A minibinder against a DUF6624 domain-containing protein

The target was a DUF6624 domain-containing protein from Weeksellaceae, or possibly one domain of it: MKKYGYPGKALVGDTLNTAVWYVIQHSELPIIEKYFPLIEQANKKGEVQTRHVAMMKDRMLMYQGKEQIYGTQGAGRLIIDPETHKEEWINFIWPIKNPEKVNELRRSVGIQMPVEEYAKSMEIDYSKKYTIEEIEKLKKKLDLPSIKTF

The starting design was a minibinder of 70 residues: MLEELIEKALDLMEKSGINVKPLRKMDYNDEDFLMVLDEYFHLYAKFAPFYEEMKKLLYEIIAEAAKERQ

In silico complex, binder last:
Amino acid sequence: MKKYGYPGKALVGDTLNTAVWYVIQHSELPIIEKYFPLIEQANKKGEVQTRHVAMMKDRMLMYQGKEQIYGTQGAGRLIIDPETHKEEWINFIWPIKNPEKVNELRRSVGIQMPVEEYAKSMEIDYSKKYTIEEIEKLKKKLDLPSIKTF
Amino acid sequence: MLEELIEKALDLMEKSGINVKPLRKMDYNDEDFLMVLDEYFHLYAKFAPFYEEMKKLLYEIIAEAAKERQ
């Protein structure tokens, strides 16, 4: 059950530090929270890109039910219209803490693509923005037990 | 080598029913490409057939991209 601690550059080399980021990035919230400080330390040594730290921070915030900083994370919901029973999958950019500053913040961590272009590349209609409260109300109001929450 | 891995991942996503046309139009050497690819994996691929193979391919892509930046 217990694993080796997540190593830094000295233990596994430069290529594997990026691989370690990938494994943590795709883990459940407790693992992300546990190892995020290691990823920050690796970034200070130049072993993990700053954009990847930002992506992990945003994923952690999203899984915690909090607004993200850099707009790097999206989510999806399956919506069933209660009157017509038509199914509609919606994808959206997860709520952003400071949307008017988000593109400045993205650039500060090395992400050149504005959030609007990012949403378009994901086929997301960014003109519709959601708050955490709206996401929660939508799920409860529609009573869709199959909607996956993040 | 990196391009081959990316095309493999896109082919596998497409075989799984994911629309990858927006990704195929991107410059694979763009610094932001891997962010988009990772989010496609997060949004779409986790529920697809071949998920574990796609996960391995994404891991290999990330590792190869890191080597090319050295």
């Amino acid at each position: 059950m217990k694993k080796y601690g997540y190593p830094g550059k000295a233990l596994v080399g430069d290529t594997l530090n990026t691989a370690v980021w990938y494994v943590i990035q795709h883990s459940e919230l407790p693992i992300i929270e546990k190892y995020f400080p290691l990823i920050e330390q690796a970034n200070k040594k130049g072993e993990v890109q700053t954009r990847h730290v930002a992506m992990m921070k945003d994923r952690m915030l999203m899984y915690q039910g909090k607004e993200q900083i850099y707009g790097t994370q999206g989510a999806g919901r399956l919506i069933i219209d209660p009157e017509t029973h038509k199914e509609e999958w919606i994808n959206f950019i997860w709520p952003i803490k400071n949307p008017e500053k988000v593109n400045e913040l993205r650039r500060s961590v090395g992400i050149q693509m504005p959030v609007e272009e990012y949403a378009k590349s994901m086929e997301i209609d960014y003109s519709k923005k959601y708050t955490i409260e709206e996401i929660e109300k939508l799920k409860k109001k529609l009573d869709l037990p199959s909607i996956k929450t993040f | 080598m990196l391009e081959e891995l990316i095309e493999k991942a896109l082919d596998l996503m497409e075989k799984s029913g994911i629309n990858v046309k927006p990704l195929r139009k991107m410059d694979y050497n763009d610094e932001d490409f891997l962010m988009v690819l990772d989010e496609y994996f997060h949004l779409y691929a986790k529920f697809a057939p071949f998920y574990e193979e796609m996960k391995k391919l994404l891991y290999e892509i990330i590792a190869e991209a890191a080597k090319e930046r050295q």

The site was largely helical. Binder helix 3 lay against the target's Met55, Ile111, Met113, Tyr118 and Met122, and its acidic side chains paired with target Arg51 and Arg59. Binder helix 4 covered target Thr15, Thr18, Ala19 and Tyr22. All structures and binding effects came from a computational model's predictions, and none was measured. Each mutant was made from, and compared with, the best design so far, called the template.

P22S, in binder helix 2, left the ranking essentially unchanged. Proline had rested against target Glu123, and serine hydrogen-bonded to it instead. The two contacts seemed to be of similar worth, and the starting design remained the template.

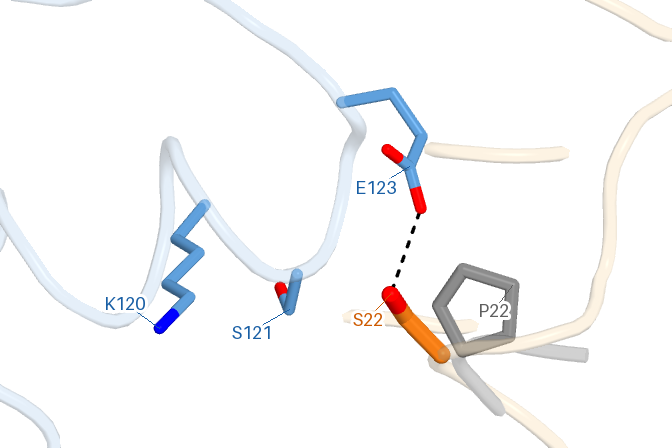
P22S beside target Lys120, Ser121 and Glu123, with the old side chain gray, the new one orange and target residues blue. Here and below, any dashes link polar atoms that lie close in one sampled model; the discussion ignores those that don't recur across predictions.

Q70K, at the binder's C-terminus, scored level with the template and was not kept. Glutamine had only grazed target Asp14, and lysine found no lasting partner despite its complementary charge. Elsewhere, binder His42 gained a hydrogen bond to the backbone of target Gly74, while packing against target Thr15, Thr18 and His26 was reduced.

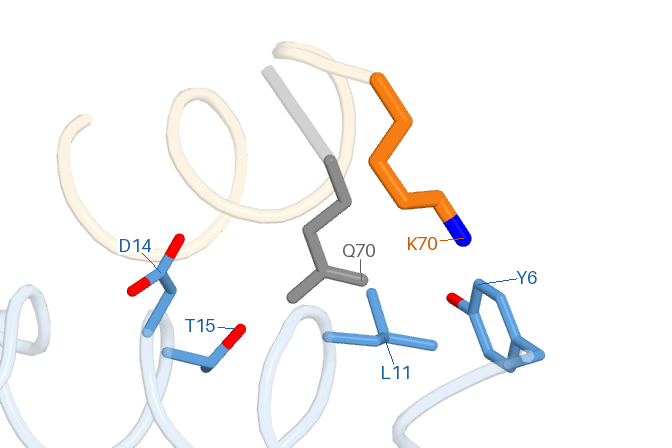
Q70K with target Tyr6, Leu11, Asp14 and Thr15.

Y40R/Y44F/L58W ranked far worse. In the template, binder Tyr40 lay against target Met122, binder Tyr44 hydrogen-bonded to target Asn91 and the Met122 backbone, and binder Leu58 met target Tyr22. The mutant could not be placed reliably on the target. The added charge, the missing hydroxyl at position 44 or the bulky tryptophan might each have been responsible.

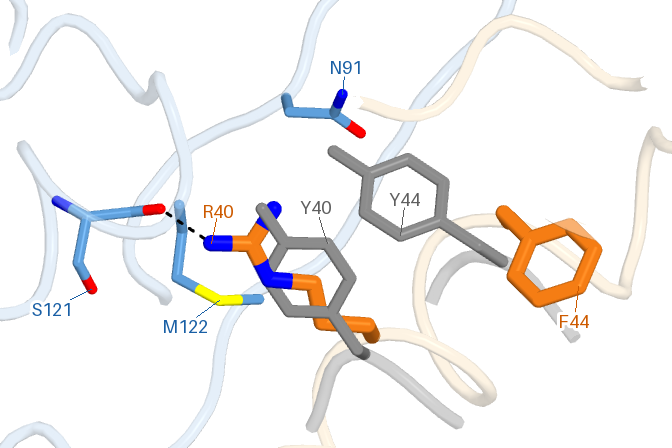
Y40R and Y44F with target Asn91, Ser121 and Met122.

E39Q, in helix 3, made no appreciable difference to the score and was set aside. Glutamate had formed a salt bridge with target Arg59. Glutamine gave this up but hydrogen-bonded to target Gln73, while keeping the bond to the target's Gly74 backbone and the packing against its Tyr118 and Met122. Shape and hydrogen bonding apparently mattered more here than charge.

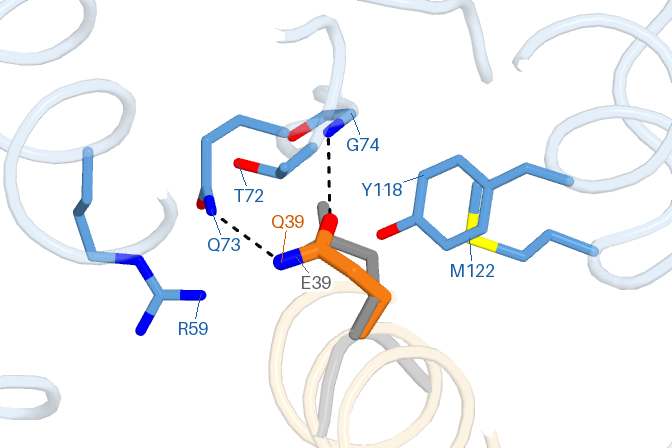
E39Q among target Arg59, Thr72, Gln73, Gly74, Tyr118 and Met122.

With Y40H, the modelled interface improved. Like tyrosine, histidine lay against target Met122, but it also hydrogen-bonded to the backbone of target Ser121. The smaller ring probably placed a polar atom where the distant tyrosine hydroxyl could not. Binder Met26 also came against target Met113, although binder Ala66 left target Thr18. This mutant became the template.

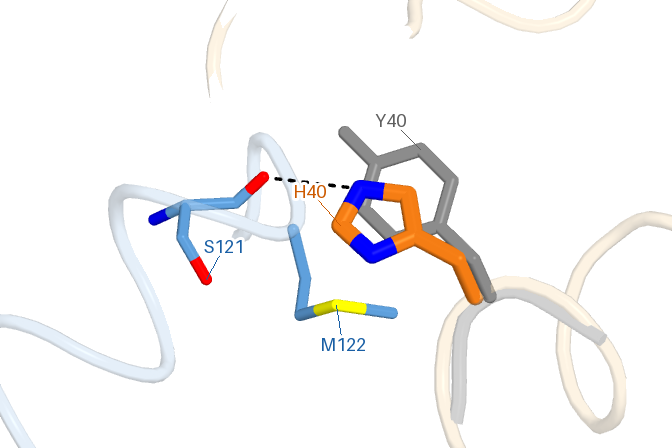
Y40H beside target Ser121 and Met122.

Y44Q brought a large predicted loss. Binder Tyr44, in helix 3, had hydrogen-bonded to the backbone of target Met122, whereas glutamine only brushed target Asn91. Contacts with target Tyr22, His26 and Met55 were lost elsewhere. Glutamine can donate a hydrogen bond too, but it presumably lacked the reach and rigidity of the phenol.

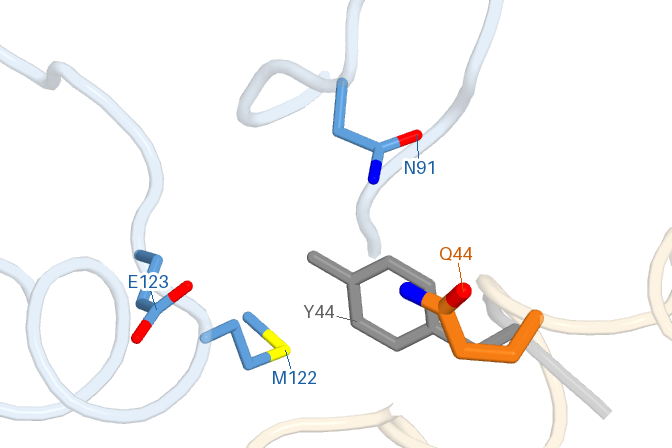
Y44Q with target Asn91, Met122 and Glu123.

The V36A mutant scored far below the template. Binder Val36, in helix 3, had nestled against target Met113 and Tyr118, and with alanine no dependable binding mode emerged. Removing two methyl groups likely left this hydrophobic patch underfilled.

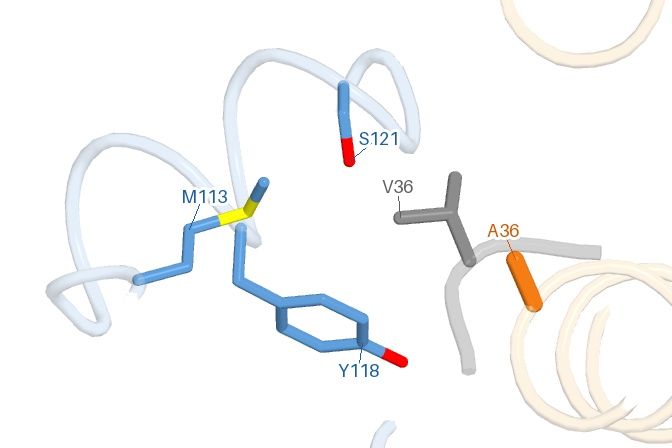
V36A with target Met113, Tyr118 and Ser121.

L37I/R69S was greatly inferior by the score, and its position on the target was uncertain. Binder Leu37 had made no persistent target contact, and binder Arg69 had only skimmed target Tyr4 and Gln49. These contacts did not explain the loss, and neither edit could be singled out.

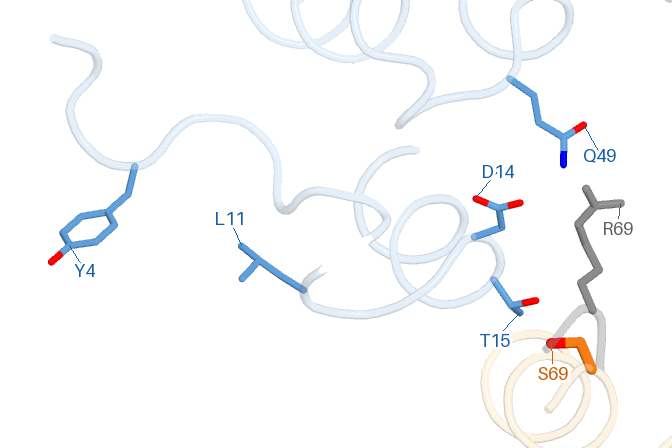
R69S with target Tyr4, Leu11, Asp14, Thr15 and Gln49.

L43I ranked worse. In helix 3, leucine had covered target Gly74 and Ala75, both in a strand, together with target Met122. Isoleucine lost the Ala75 contact, and binder Met35 parted from target Tyr118, despite some added packing along helix 4. Branching nearer the backbone seemed to fit this surface less well.

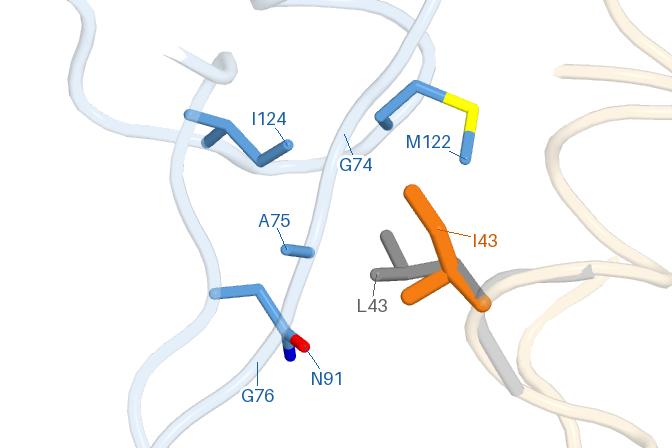
L43I with target Gly74, Ala75, Gly76, Asn91, Met122 and Ile124.

With M35I, the modelled interface deteriorated sharply. Binder Met35 had reached among target Met55, Ile111 and Tyr118, and the mutant gave no trustworthy complex. Since isoleucine is also hydrophobic, the likely requirement was methionine's long, flexible, unbranched shape.

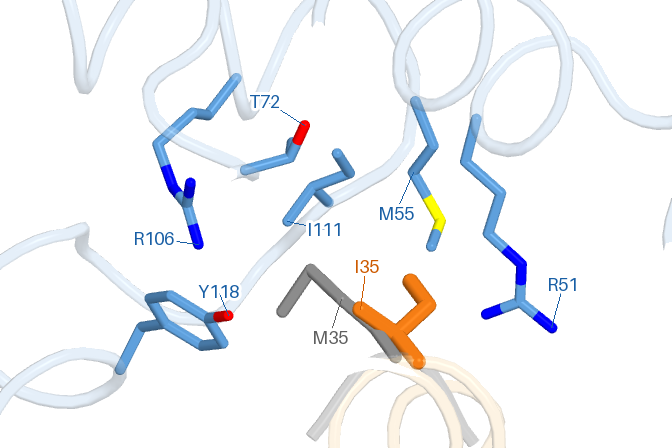
M35I among target Arg51, Met55, Thr72, Arg106, Ile111 and Tyr118.

L58W/Y59I/A66E, all in helix 4, scored below the template. Binder Trp58 and Ile59 still met target Tyr22, but position 59 no longer reached target Ala19, and the backbone of binder Lys55 lost its hydrogen bond to that tyrosine. Binder Ala66 had touched target Thr15, whereas glutamate hydrogen-bonded to target Thr18. The losses may have outweighed this new bond, though the edits were not separated.

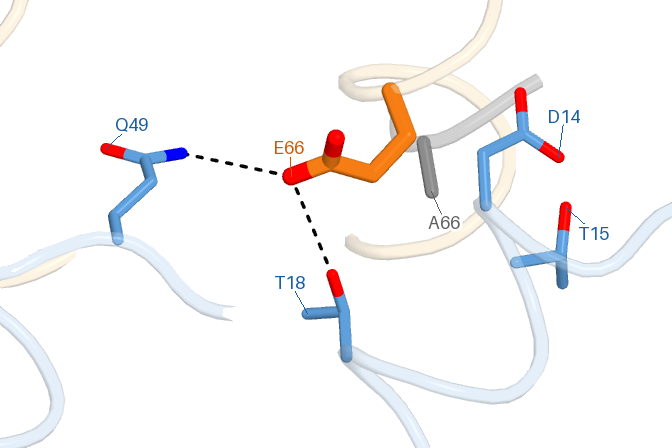
A66E with target Asp14, Thr15, Thr18 and Gln49.

P22S/H40R/H42D produced a large predicted loss, with no reliable placement of the binder. Binder Pro22 had touched target Ser121, binder His40 had bonded to that residue's backbone, and binder His42 had leaned on target Arg59. Aspartate might have been expected to pair with the arginine, but it is short and offers no ring for packing. Because P22S alone had been neutral earlier, suspicion fell on the histidine replacements, without distinguishing between them.

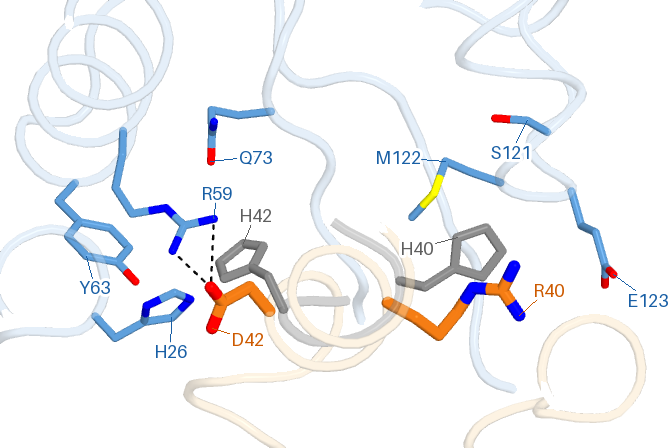
H42D and H40R with target His26, Arg59, Tyr63, Ser121 and Met122.

F33A/A48S/Y59L ranked far better and became the template. Binder positions 33 and 48 made no sustained target contact before or after, and binder Leu59 covered target Ala19 and Tyr22 as tyrosine had. The binder shifted on the target, however. Its Glu31 exchanged a backbone hydrogen bond to target Arg51 for packing there and a hydrogen bond to target Gln49, while its Asp38 gained a hydrogen bond to target Tyr22. The gain plausibly came from this reseating, which could not be assigned to any one edit.

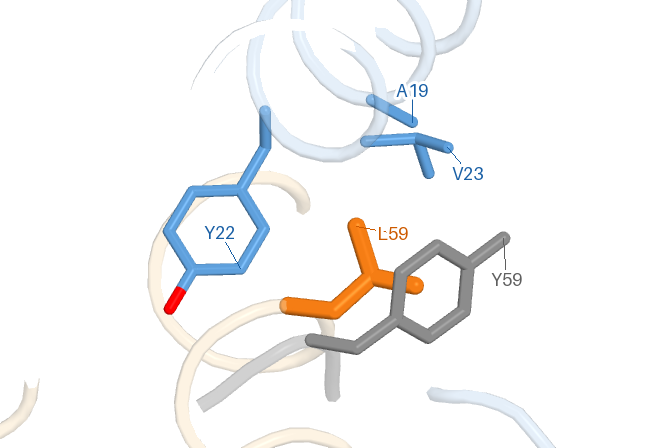
Y59L beside target Ala19, Tyr22 and Val23.

M26L, in a binder loop, was inferior by the score and was dropped. Methionine had lightly touched target Ser121, and leucine made no stable contact. The binder also lost the hydrogen bonds from its His40 to the target Ser121 backbone and from its His42 to target Tyr63, and its Phe41 left target His26. The methionine may therefore have helped indirectly to position helix 3.

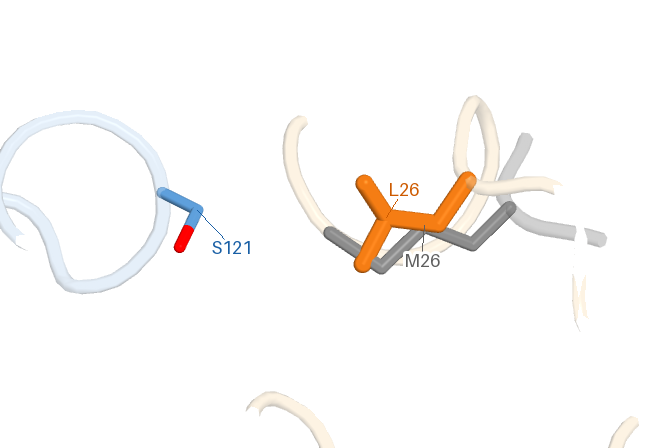
M26L near target Ser121.

P22S/A63I gave a predicted gain and was carried forward. In helix 4, binder Ala63 had scarcely reached target Thr15, whereas isoleucine settled against target Ala19. Binder Pro22 had by now no regular partner, and serine only grazed target Ser121. Binder Met35 and Val36 regained contact with target Tyr118, and binder Glu39 hydrogen-bonded to target Gln73. The larger hydrophobic side chain offered a plausible explanation, but A63I was never tested alone.

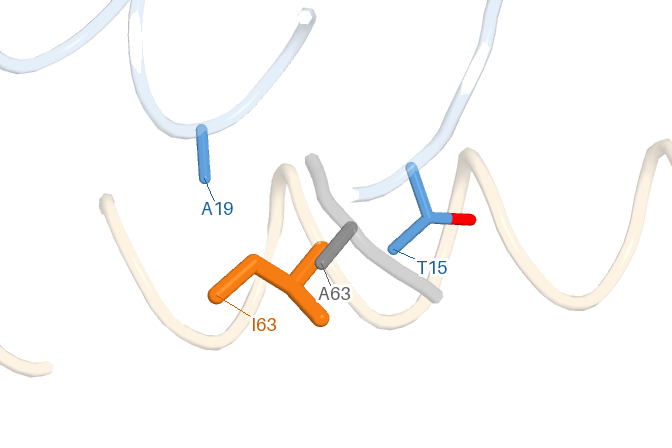
A63I with target Thr15 and Ala19.

E31D ranked alongside the template and was not adopted. The shorter aspartate stayed against target Arg51 but lost the hydrogen bond to target Gln49, which suggested that this bond contributed little by itself.

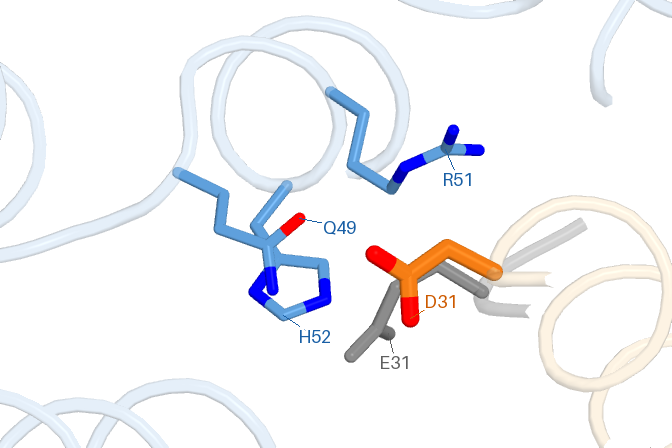
E31D with target Gln49, Arg51 and His52.

The best design overall was P22S/F33A/Y40H/A48S/Y59L/A63I, which ranked far better than the start and had a confidently predicted interface. Its sequence was: MLEELIEKALDLMEKSGINVKSLRKMDYNDEDALMVLDEHFHLYAKFSPFYEEMKKLLLEIIIEAAKERQ

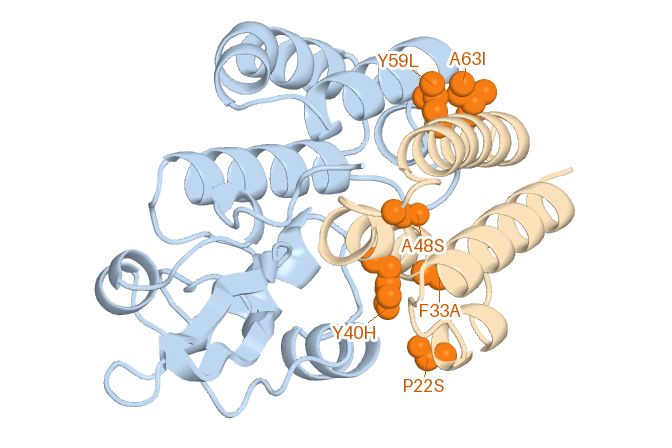
The whole final complex, with the target pale blue, the binder pale orange and side chains that differ from the start as orange spheres.

The predictions favored a binder anchored by closely fitted side chains on helix 3. These were a flexible Met35 among target Met55, Ile111 and Tyr118, Val36 against target Met113 and Tyr118, and Leu43 over target Ala75 and Met122. Polar rings suited binder positions 40 and 44, where histidine and tyrosine bonded to the target backbone at Ser121 and Met122. Around this core, binder Asp32 paired with target Arg51, binder Asp38 bonded to target Tyr22 and His26, and binder His42 to target Arg59 and Tyr63, although none of these was edited alone. On helix 4, the favored design presented aliphatic Leu58, Leu59, Ile62 and Ile63 to target Thr18, Ala19 and Tyr22.

The predictions tolerated serine at binder position 22, aspartate at 31, glutamine at 39 and lysine at 70. They disfavored isoleucine at 35 or 43, alanine at 36, glutamine at 44 and leucine at 26, as well as both combinations containing arginine at 40. In the hydrophobic core, even a substitution of similar size and chemistry carried a predicted cost when it altered the shape.